The target is a bacterial thioredoxin-like fold domain-containing protein: MQIKVIGTGCDKCDKLYGNTQEALTELGIEAQLEKVEDLLEIVKLGVMTSPSLMIDGKLVVSGQVVSKDKIKKLLRP

The starting binder is a nanobody (VHH): QVQLQESGGGLVQAGGSLRLSCAVSGILSEIDFLYWYRQAPGKQRELVAIIDNYDRSGYADSAKGRFTISRDNTKNTVYLQMDNLKPEDTAVYYCNAAAGGEQYWGQGTQVTVSS

Here is the predicted structure of the unmutated complex.
Amino acid sequence: MQIKVIGTGCDKCDKLYGNTQEALTELGIEAQLEKVEDLLEIVKLGVMTSPSLMIDGKLVVSGQVVSKDKIKKLLRP
Amino acid sequence: QVQLQESGGGLVQAGGSLRLSCAVSGILSEIDFLYWYRQAPGKQRELVAIIDNYDRSGYADSAKGRFTISRDNTKNTVYLQMDNLKPEDTAVYYCNAAAGGEQYWGQGTQVTVSS
């Protein structure tokens, strides 16, 4: 499972990253969690909102911070 | 809706400078990303520069070291300062905004660099 938190190091980006870490820990999921902050890379990913959350190449959160509980639901189909 | 209007293009000698402006309708601080693209005749539109709402910037290789993107929230304007211009920089330059998951484009401004 590959997870990307996308944004340019803003407070909202850090919050989304932290909430994602907590959700993974609470579910016991081993995932590759990466923070993508490089603007050219963000363009290459086709992401137009910050912060964003991408799970296995699918954009699941766009332009907002969501709670760890919401992220846990996104991680459990 | 976001509306964008470019200005500042024109004819300039190689080695010269121009500053492009992009007037943005709406609240500039609510726009996630602002871009400059360019398109030369017969070529694909290409990214030149990007700026976020924290004034972090990124540049295509062709623009690095010569072009600077900036923004002025009090004037609702984005700028592209272009220095050491080359004939290869001849193109229509477009301002582009990403807001709410949508893209908005300006009409473009022509830049022509003579040798």

The site centers on a hydrophobic patch, formed by target L39, L40, I42 and V43 on a helix and M48 on a loop. Nearby target loops supply T8, C10, T49, S50 and the acidic E37 and D38. Residues are numbered sequentially along each chain, without an antibody numbering scheme.

In the starting binder, CDR1 sets F33 against target L39, I42, M48, T49 and S50, Y35 against target V43, and D32 against target T49. Framework L47 also meets target V43. In CDR2, I50 touches target L39, Y54 touches target C10, and D52 and R56 hydrogen-bond to target T8. CDR3 reaches target M48 through A98 and Q103.

All structures and outcomes here are computed, and none has been confirmed by experiment. Each step makes one or more mutations in the parent sequence, the best binder design so far, and is judged against it.

What does G58K do in CDR2?

It is predicted to weaken binding greatly, and is dropped. The binder's G58 only grazes target L39 and L40, and with lysine there the model finds no reliable binding arrangement. Replacing glycine adds bulk and restricts the backbone, but there are no dependable contacts to show whether either is responsible.

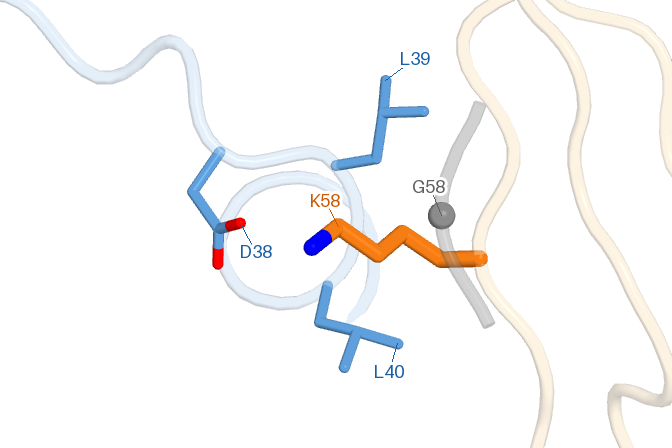
G58K beside target D38, L39 and L40, with the old side chain in gray, the new one in orange and target residues in blue. Dashes in these pictures mark polar contacts in a single prediction; the text counts only contacts that most of the models share.

How does the pair Y35F/G58L fare?

Computed binding goes down, so the parent sequence stays. The new L58 lies against target L39, L40 and V43, while binder position 35, now without its hydroxyl, shifts from target V43 to M48. Other contacts rearrange too: binder N53 gains a hydrogen bond to target T8, but binder L47 and I50 lose their hold on the helix. The new contacts may simply displace more useful ones.

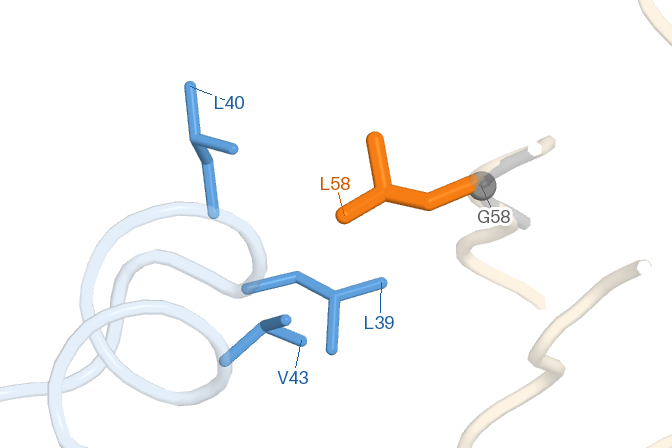
G58L with target L39, L40 and V43, the old binder laid onto the new pose.

What about G58L/Y59I/G100R?

This variant is less likely to bind, by the model, and is set aside. Beforehand, binder G58 and Y59 brush the target helix, and G100 in CDR3 brushes target T49. Afterward the binder's placement is too uncertain to read. G58L is shared with the previous step, but neither step isolates it.

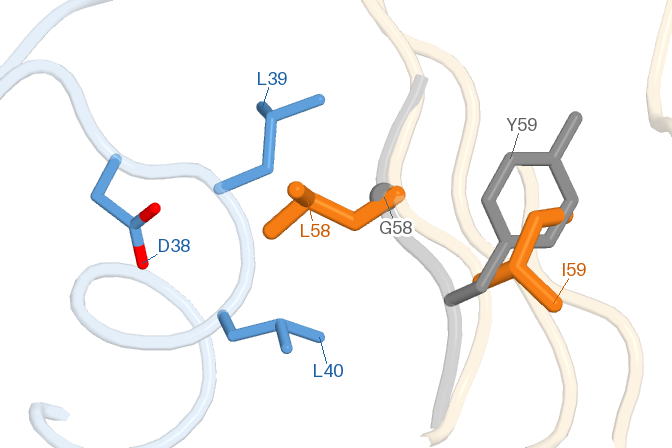
G58L and Y59I near target D38, L39 and L40, the variant laid onto the earlier design's pose.

What happens with L34M in CDR1?

Computed binding goes up, and M34 joins the parent sequence. Neither leucine nor methionine keeps steady contact with the target. Their neighbors gain, however: binder D32 now touches target S50 and hydrogen-bonds to its backbone, and binder F33 reaches target T8. The flexible, unbranched methionine may let CDR1 settle into a better position.

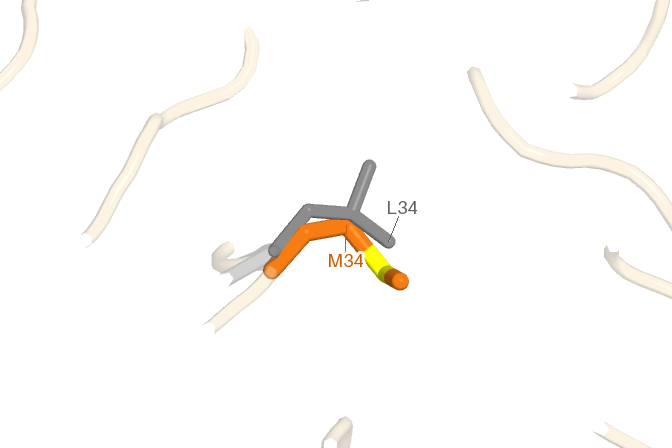
L34M, with no target residue close enough to be drawn.

How does the model respond to R56K/A98G?

The pair is predicted to strengthen binding, and both mutations are carried forward. In the current parent sequence, R56 rests on target T8 and L39 and hydrogen-bonds to the backbone of target E37. Lysine, also long and positively charged, does the same. G98 loses most of alanine's contact with target M48, and binder F33 leaves target T8. These contacts do not explain the gain, and neither mutation can be credited alone.

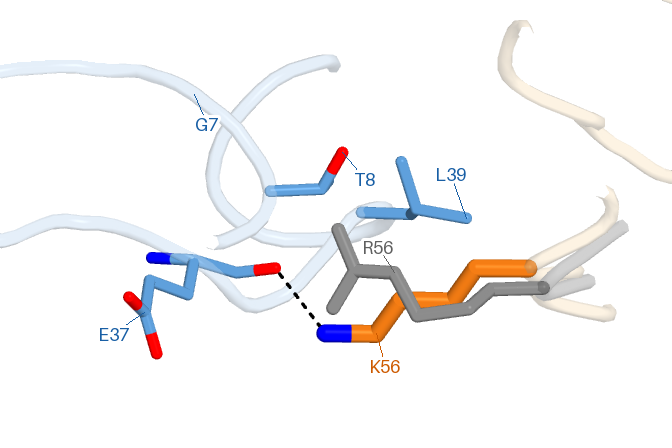
R56K among target G7, T8, E37 and L39.

What follows from Y54I/K56N/Y59V, all in CDR2?

Predicted binding weakens, and the mutations are discarded. Binder I54 gives up the tyrosine's contact with target C10. Binder N56 loses the hydrogen bond to target E37 and only skims T8 and L39, while binder position 59 remains marginal. The shorter side chains at 54 and 56 probably fall short of their partners.

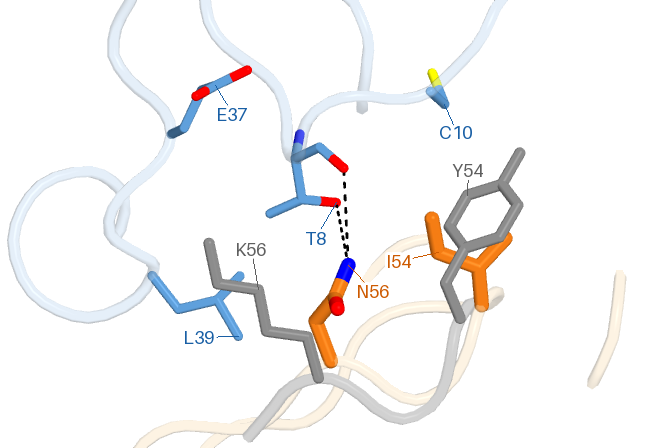
K56N and Y54I with target T8, C10, E37 and L39.

Where does G58K/G100E lead?

Computed binding stays about level, so neither mutation is kept. This time binder K58 forms a salt bridge with target D38 and lies along L39 and L40, a natural match for a charged tip on a hydrocarbon stem. Binder F33 regains target T8, but D52 loses its hydrogen bond to that residue and K56 its contact, which may offset the gains. Binder position 100 has no steady contact either way.

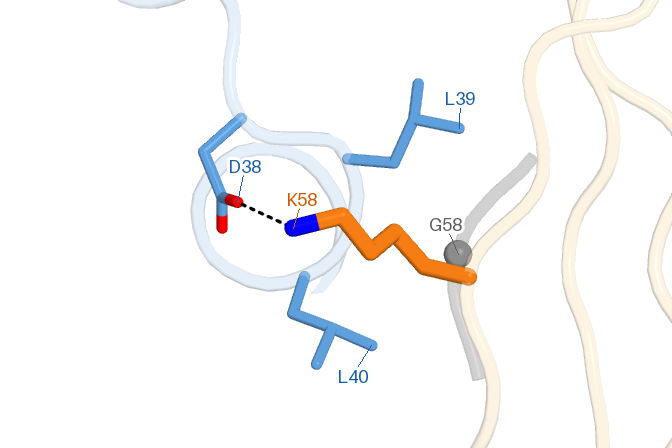
G58K next to target D38, L39 and L40.

What is the effect of Y54F/S57P/G98F?

By the model, the variant is about as likely to bind as the parent sequence, which stands. Binder F54 still meets target C10, suggesting that this contact needs no hydroxyl. Binder P57, like serine, hardly reaches target L39. Binder F98 adds contact with target M48 and T49, and F33 replaces K56 against target T8, with no net benefit.

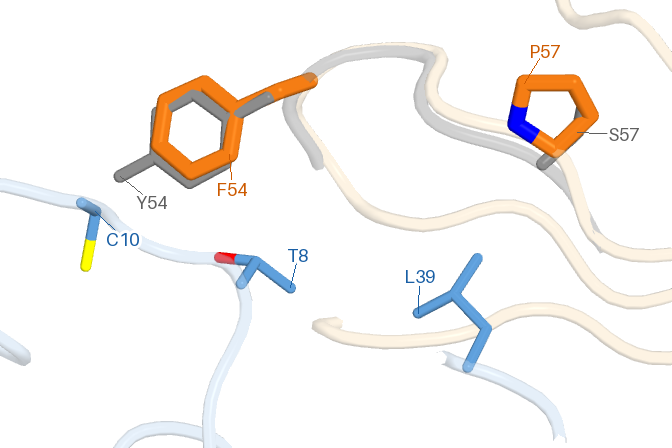
Y54F and S57P alongside target T8, C10 and L39.

And G58K alone, on the current parent sequence?

It leaves predicted binding essentially unchanged and is not adopted. Binder K58 again pairs with target D38 and covers L39 and L40, while binder K56 again leaves target T8. The same mutation is very costly in the starting design, so its effect evidently depends on the surrounding sequence, which now includes L34M/R56K/A98G.

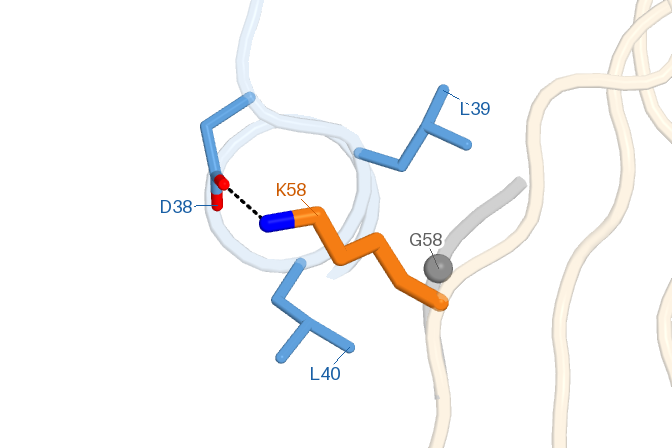
G58K and target residues D38, L39 and L40.

What does G101Q do in CDR3?

Computed binding barely moves, and the parent sequence keeps its glycine. Glutamine's amide can both donate and accept hydrogen bonds, but here it finds no lasting partner on the target, just as the glycine finds none.

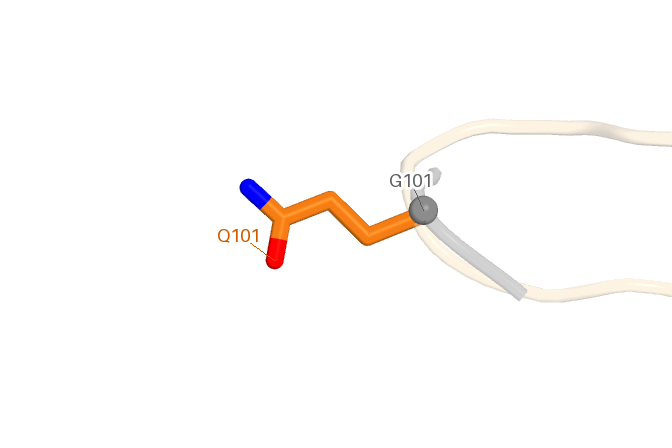
G101Q, with no target residue near enough to appear.

How does D32V play out in CDR1?

It makes the nanobody less likely to bind, by the model, so D32 stays. The aspartate touches target T49 and S50 and hydrogen-bonds to the S50 backbone, whereas valine only grazes S50. Binder F33 also replaces K56 against target T8. Valine's side chain cannot hydrogen-bond, which suggests that this edge of the site prefers a polar partner.

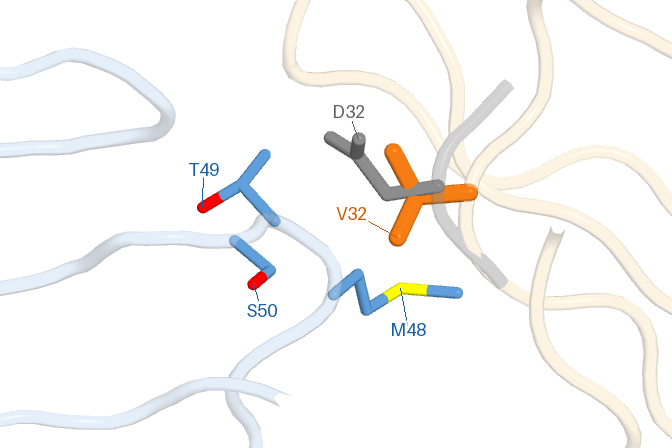
D32V facing target M48, T49 and S50.

What comes of K56W/S57M?

Computed binding falls sharply, and the pair is rejected. Binder W56 leans on target T8 and E37 but loses lysine's contact with L39 and its hydrogen bond to the E37 backbone. Binder position 57 remains peripheral. As with asparagine, the loss may reflect the value of a long, flexible donor at 56, although neither replacement is tested alone.

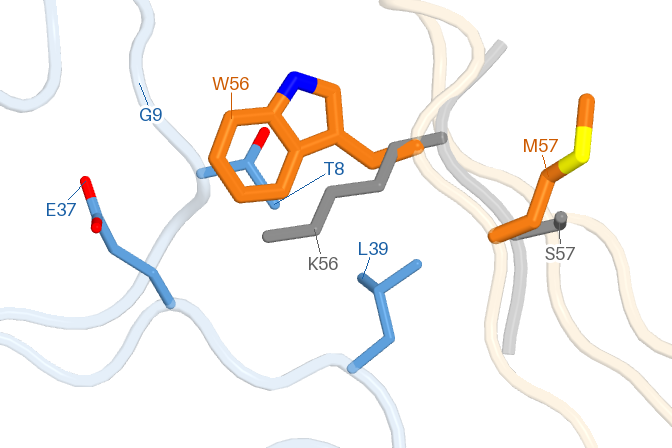
K56W and S57M with target T8, G9, E37 and L39.

What if the binder takes I50F/S57F/Q103L?

It becomes far less likely to bind, by the model, and nothing is carried forward. In the parent sequence, I50 sits on target L39 and V43, S57 brushes target L39, and Q103 rests on target M48. The variant cannot be placed with any certainty. A ring at binder position 50 might crowd the helix, but the cause is unresolved.

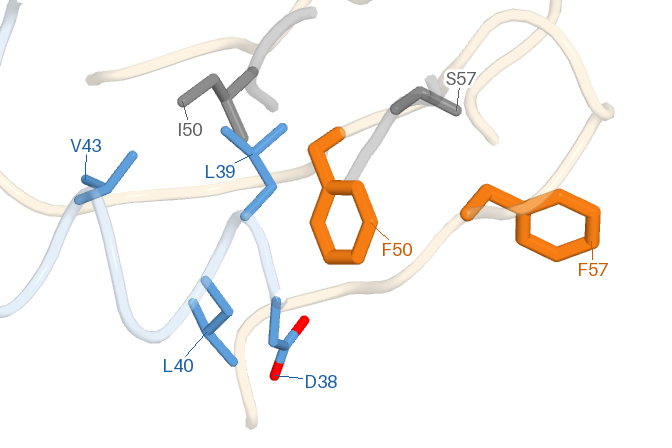
I50F and S57F by target D38, L39, L40 and V43.

How does A97K, at the base of CDR3, compare?

This mutation is predicted to weaken binding severely, so alanine remains. Binder A97 makes only glancing contact with target M48, and the lysine variant yields no trustworthy complex. A long, charged side chain may be hard to accommodate where the loop leaves the framework.

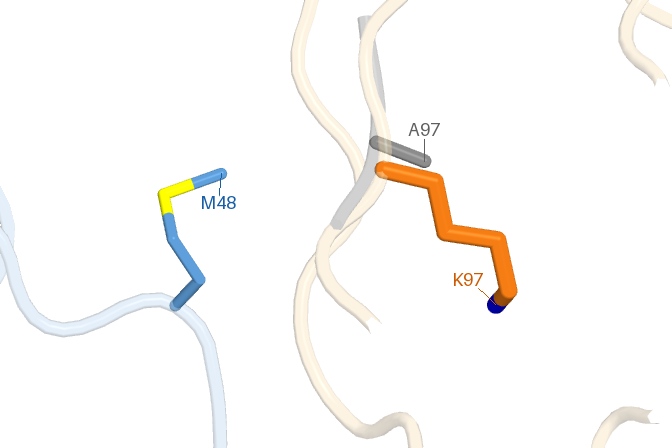
A97K near target M48.

What does G98V/Q103L bring?

It brings a large drop in computed binding and is not retained. Binder V98 contacts target M48 more fully than glycine does, and binder L103 keeps glutamine's contact with that residue, so the contacts do not account for the drop. Q103L has now appeared in two strongly disfavored variants, both times with other mutations.

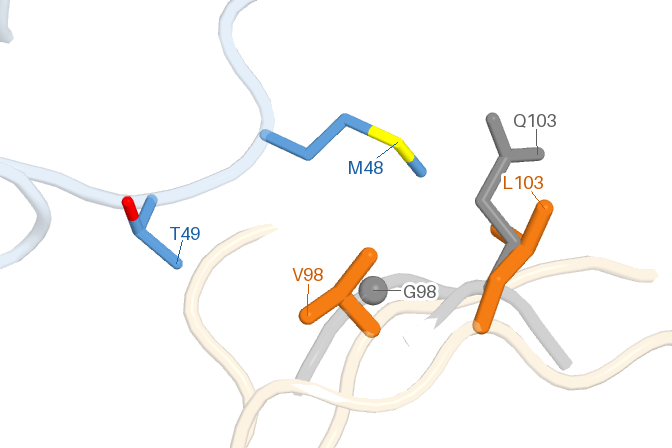
G98V and Q103L beside target M48 and T49.

And what of D52Q/N96Y?

By the model, this pair is much less likely to bind, and the parent sequence holds. Binder Q52 preserves the hydrogen bond to target T8, and binder Y96 presses on target M48, which asparagine scarcely reaches. Yet binder Y35 loses target M48, Y54 loses target C10, and K56 loses its hydrogen bond to target E37. One or both larger residues may push established contacts apart.

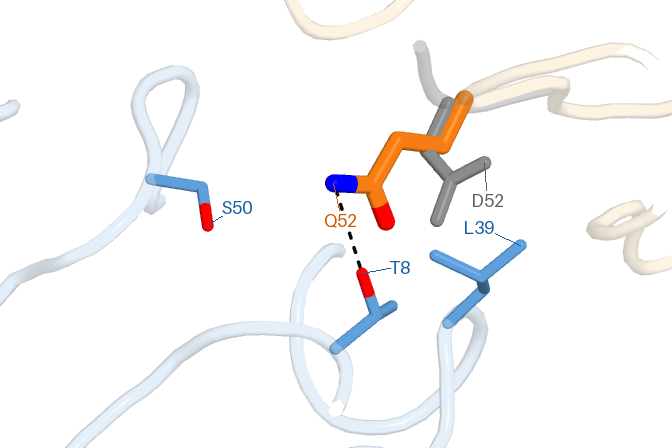
D52Q with target T8, L39 and S50.

What does the larger ring of Y54W do?

Predicted binding is much the same, so tyrosine stays. Binder W54 keeps the contact with target C10 and extends to target S50. Together with the phenylalanine variant, this suggests that different aromatic rings serve similarly here and that extra surface adds little.

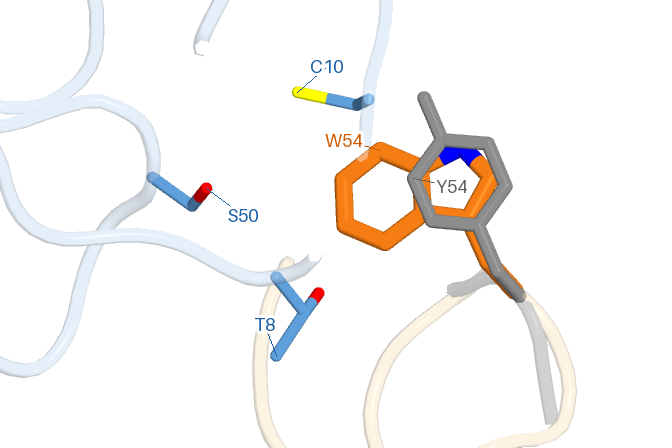
Y54W among target T8, C10 and S50.

How does G58K/G101Q/Q103P turn out?

The combination is predicted to strengthen binding and becomes the parent sequence. Binder Q101, in place of a glycine with no steady contact, now hydrogen-bonds to the backbones of target G46, M48 and T49 and to the T49 side chain. It also nestles against target V47, M48 and the strand residue L59. Binder K58 makes its salt bridge with target D38 and lies on L39 and L40, while binder P103 keeps contact with target M48. At target T8, binder F33 gains contact, K56 loses it, and D52 loses its hydrogen bond.

Since G58K and G101Q are each neutral on the same parent sequence, a plausible reading is that proline constrains CDR3 so that Q101 faces the target loop. Q103P is never tested alone, however, so the credit belongs to the combination.

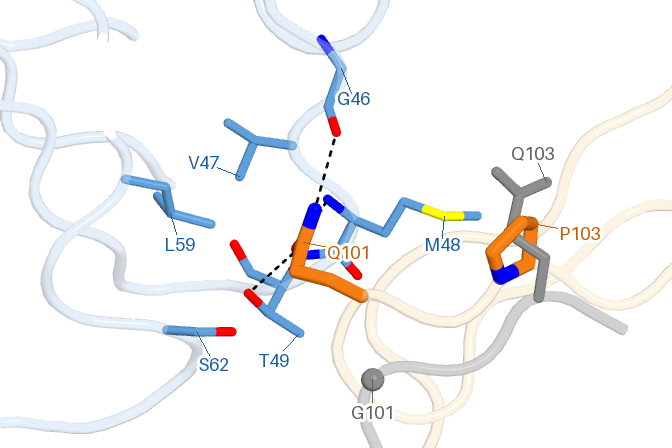
G101Q and Q103P with target G46, V47, M48, T49, L59 and S62.

Which design is best overall?

The one carrying L34M/R56K/G58K/A98G/G101Q/Q103P is far more likely to bind than the start, by the model, and its interface is predicted with confidence. Its sequence is: QVQLQESGGGLVQAGGSLRLSCAVSGILSEIDFMYWYRQAPGKQRELVAIIDNYDKSKYADSAKGRFTISRDNTKNTVYLQMDNLKPEDTAVYYCNAGAGQEPYWGQGTQVTVSS

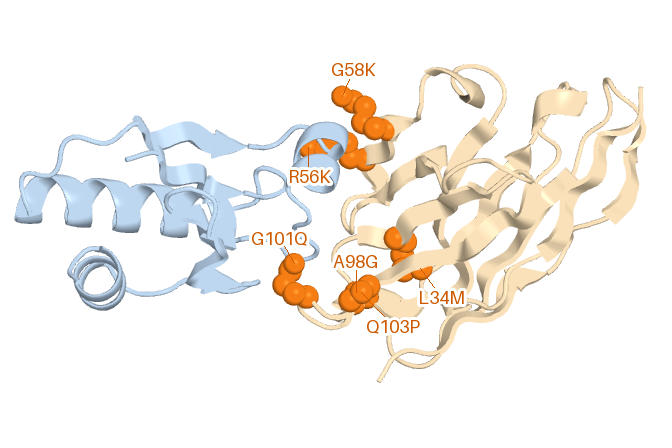
The whole final complex, with the target in pale blue, the binder in pale orange and the side chains that differ from the start as orange spheres.

What does this target want from a binder?

The predictions favor a hydrophobic center with polar contacts around it. Binder F33, Y35, L47 and I50 cover the patch formed by target L39, I42, V43 and M48, and an aromatic ring at binder position 54 meets target C10. At the edges, they favor a hydrogen-bonding aspartate at binder position 32, supported indirectly by M34, and a long, flexible, positive side chain at 56. Binder K58, Q101 and P103 are favored as a set, with lysine pairing with target D38 and glutamine bonding to the target loop from G46 to T49.

The predictions argue against valine at binder position 32 and lysine at 97. With less certainty, because they occur only in combinations, they also disfavor asparagine or tryptophan at 56, leucine at 58 or 103, and added bulk at 50, 52 or 96. More hydrophobic contact with target M48 is no guarantee of better computed binding, and any new contact is best judged together with those it displaces.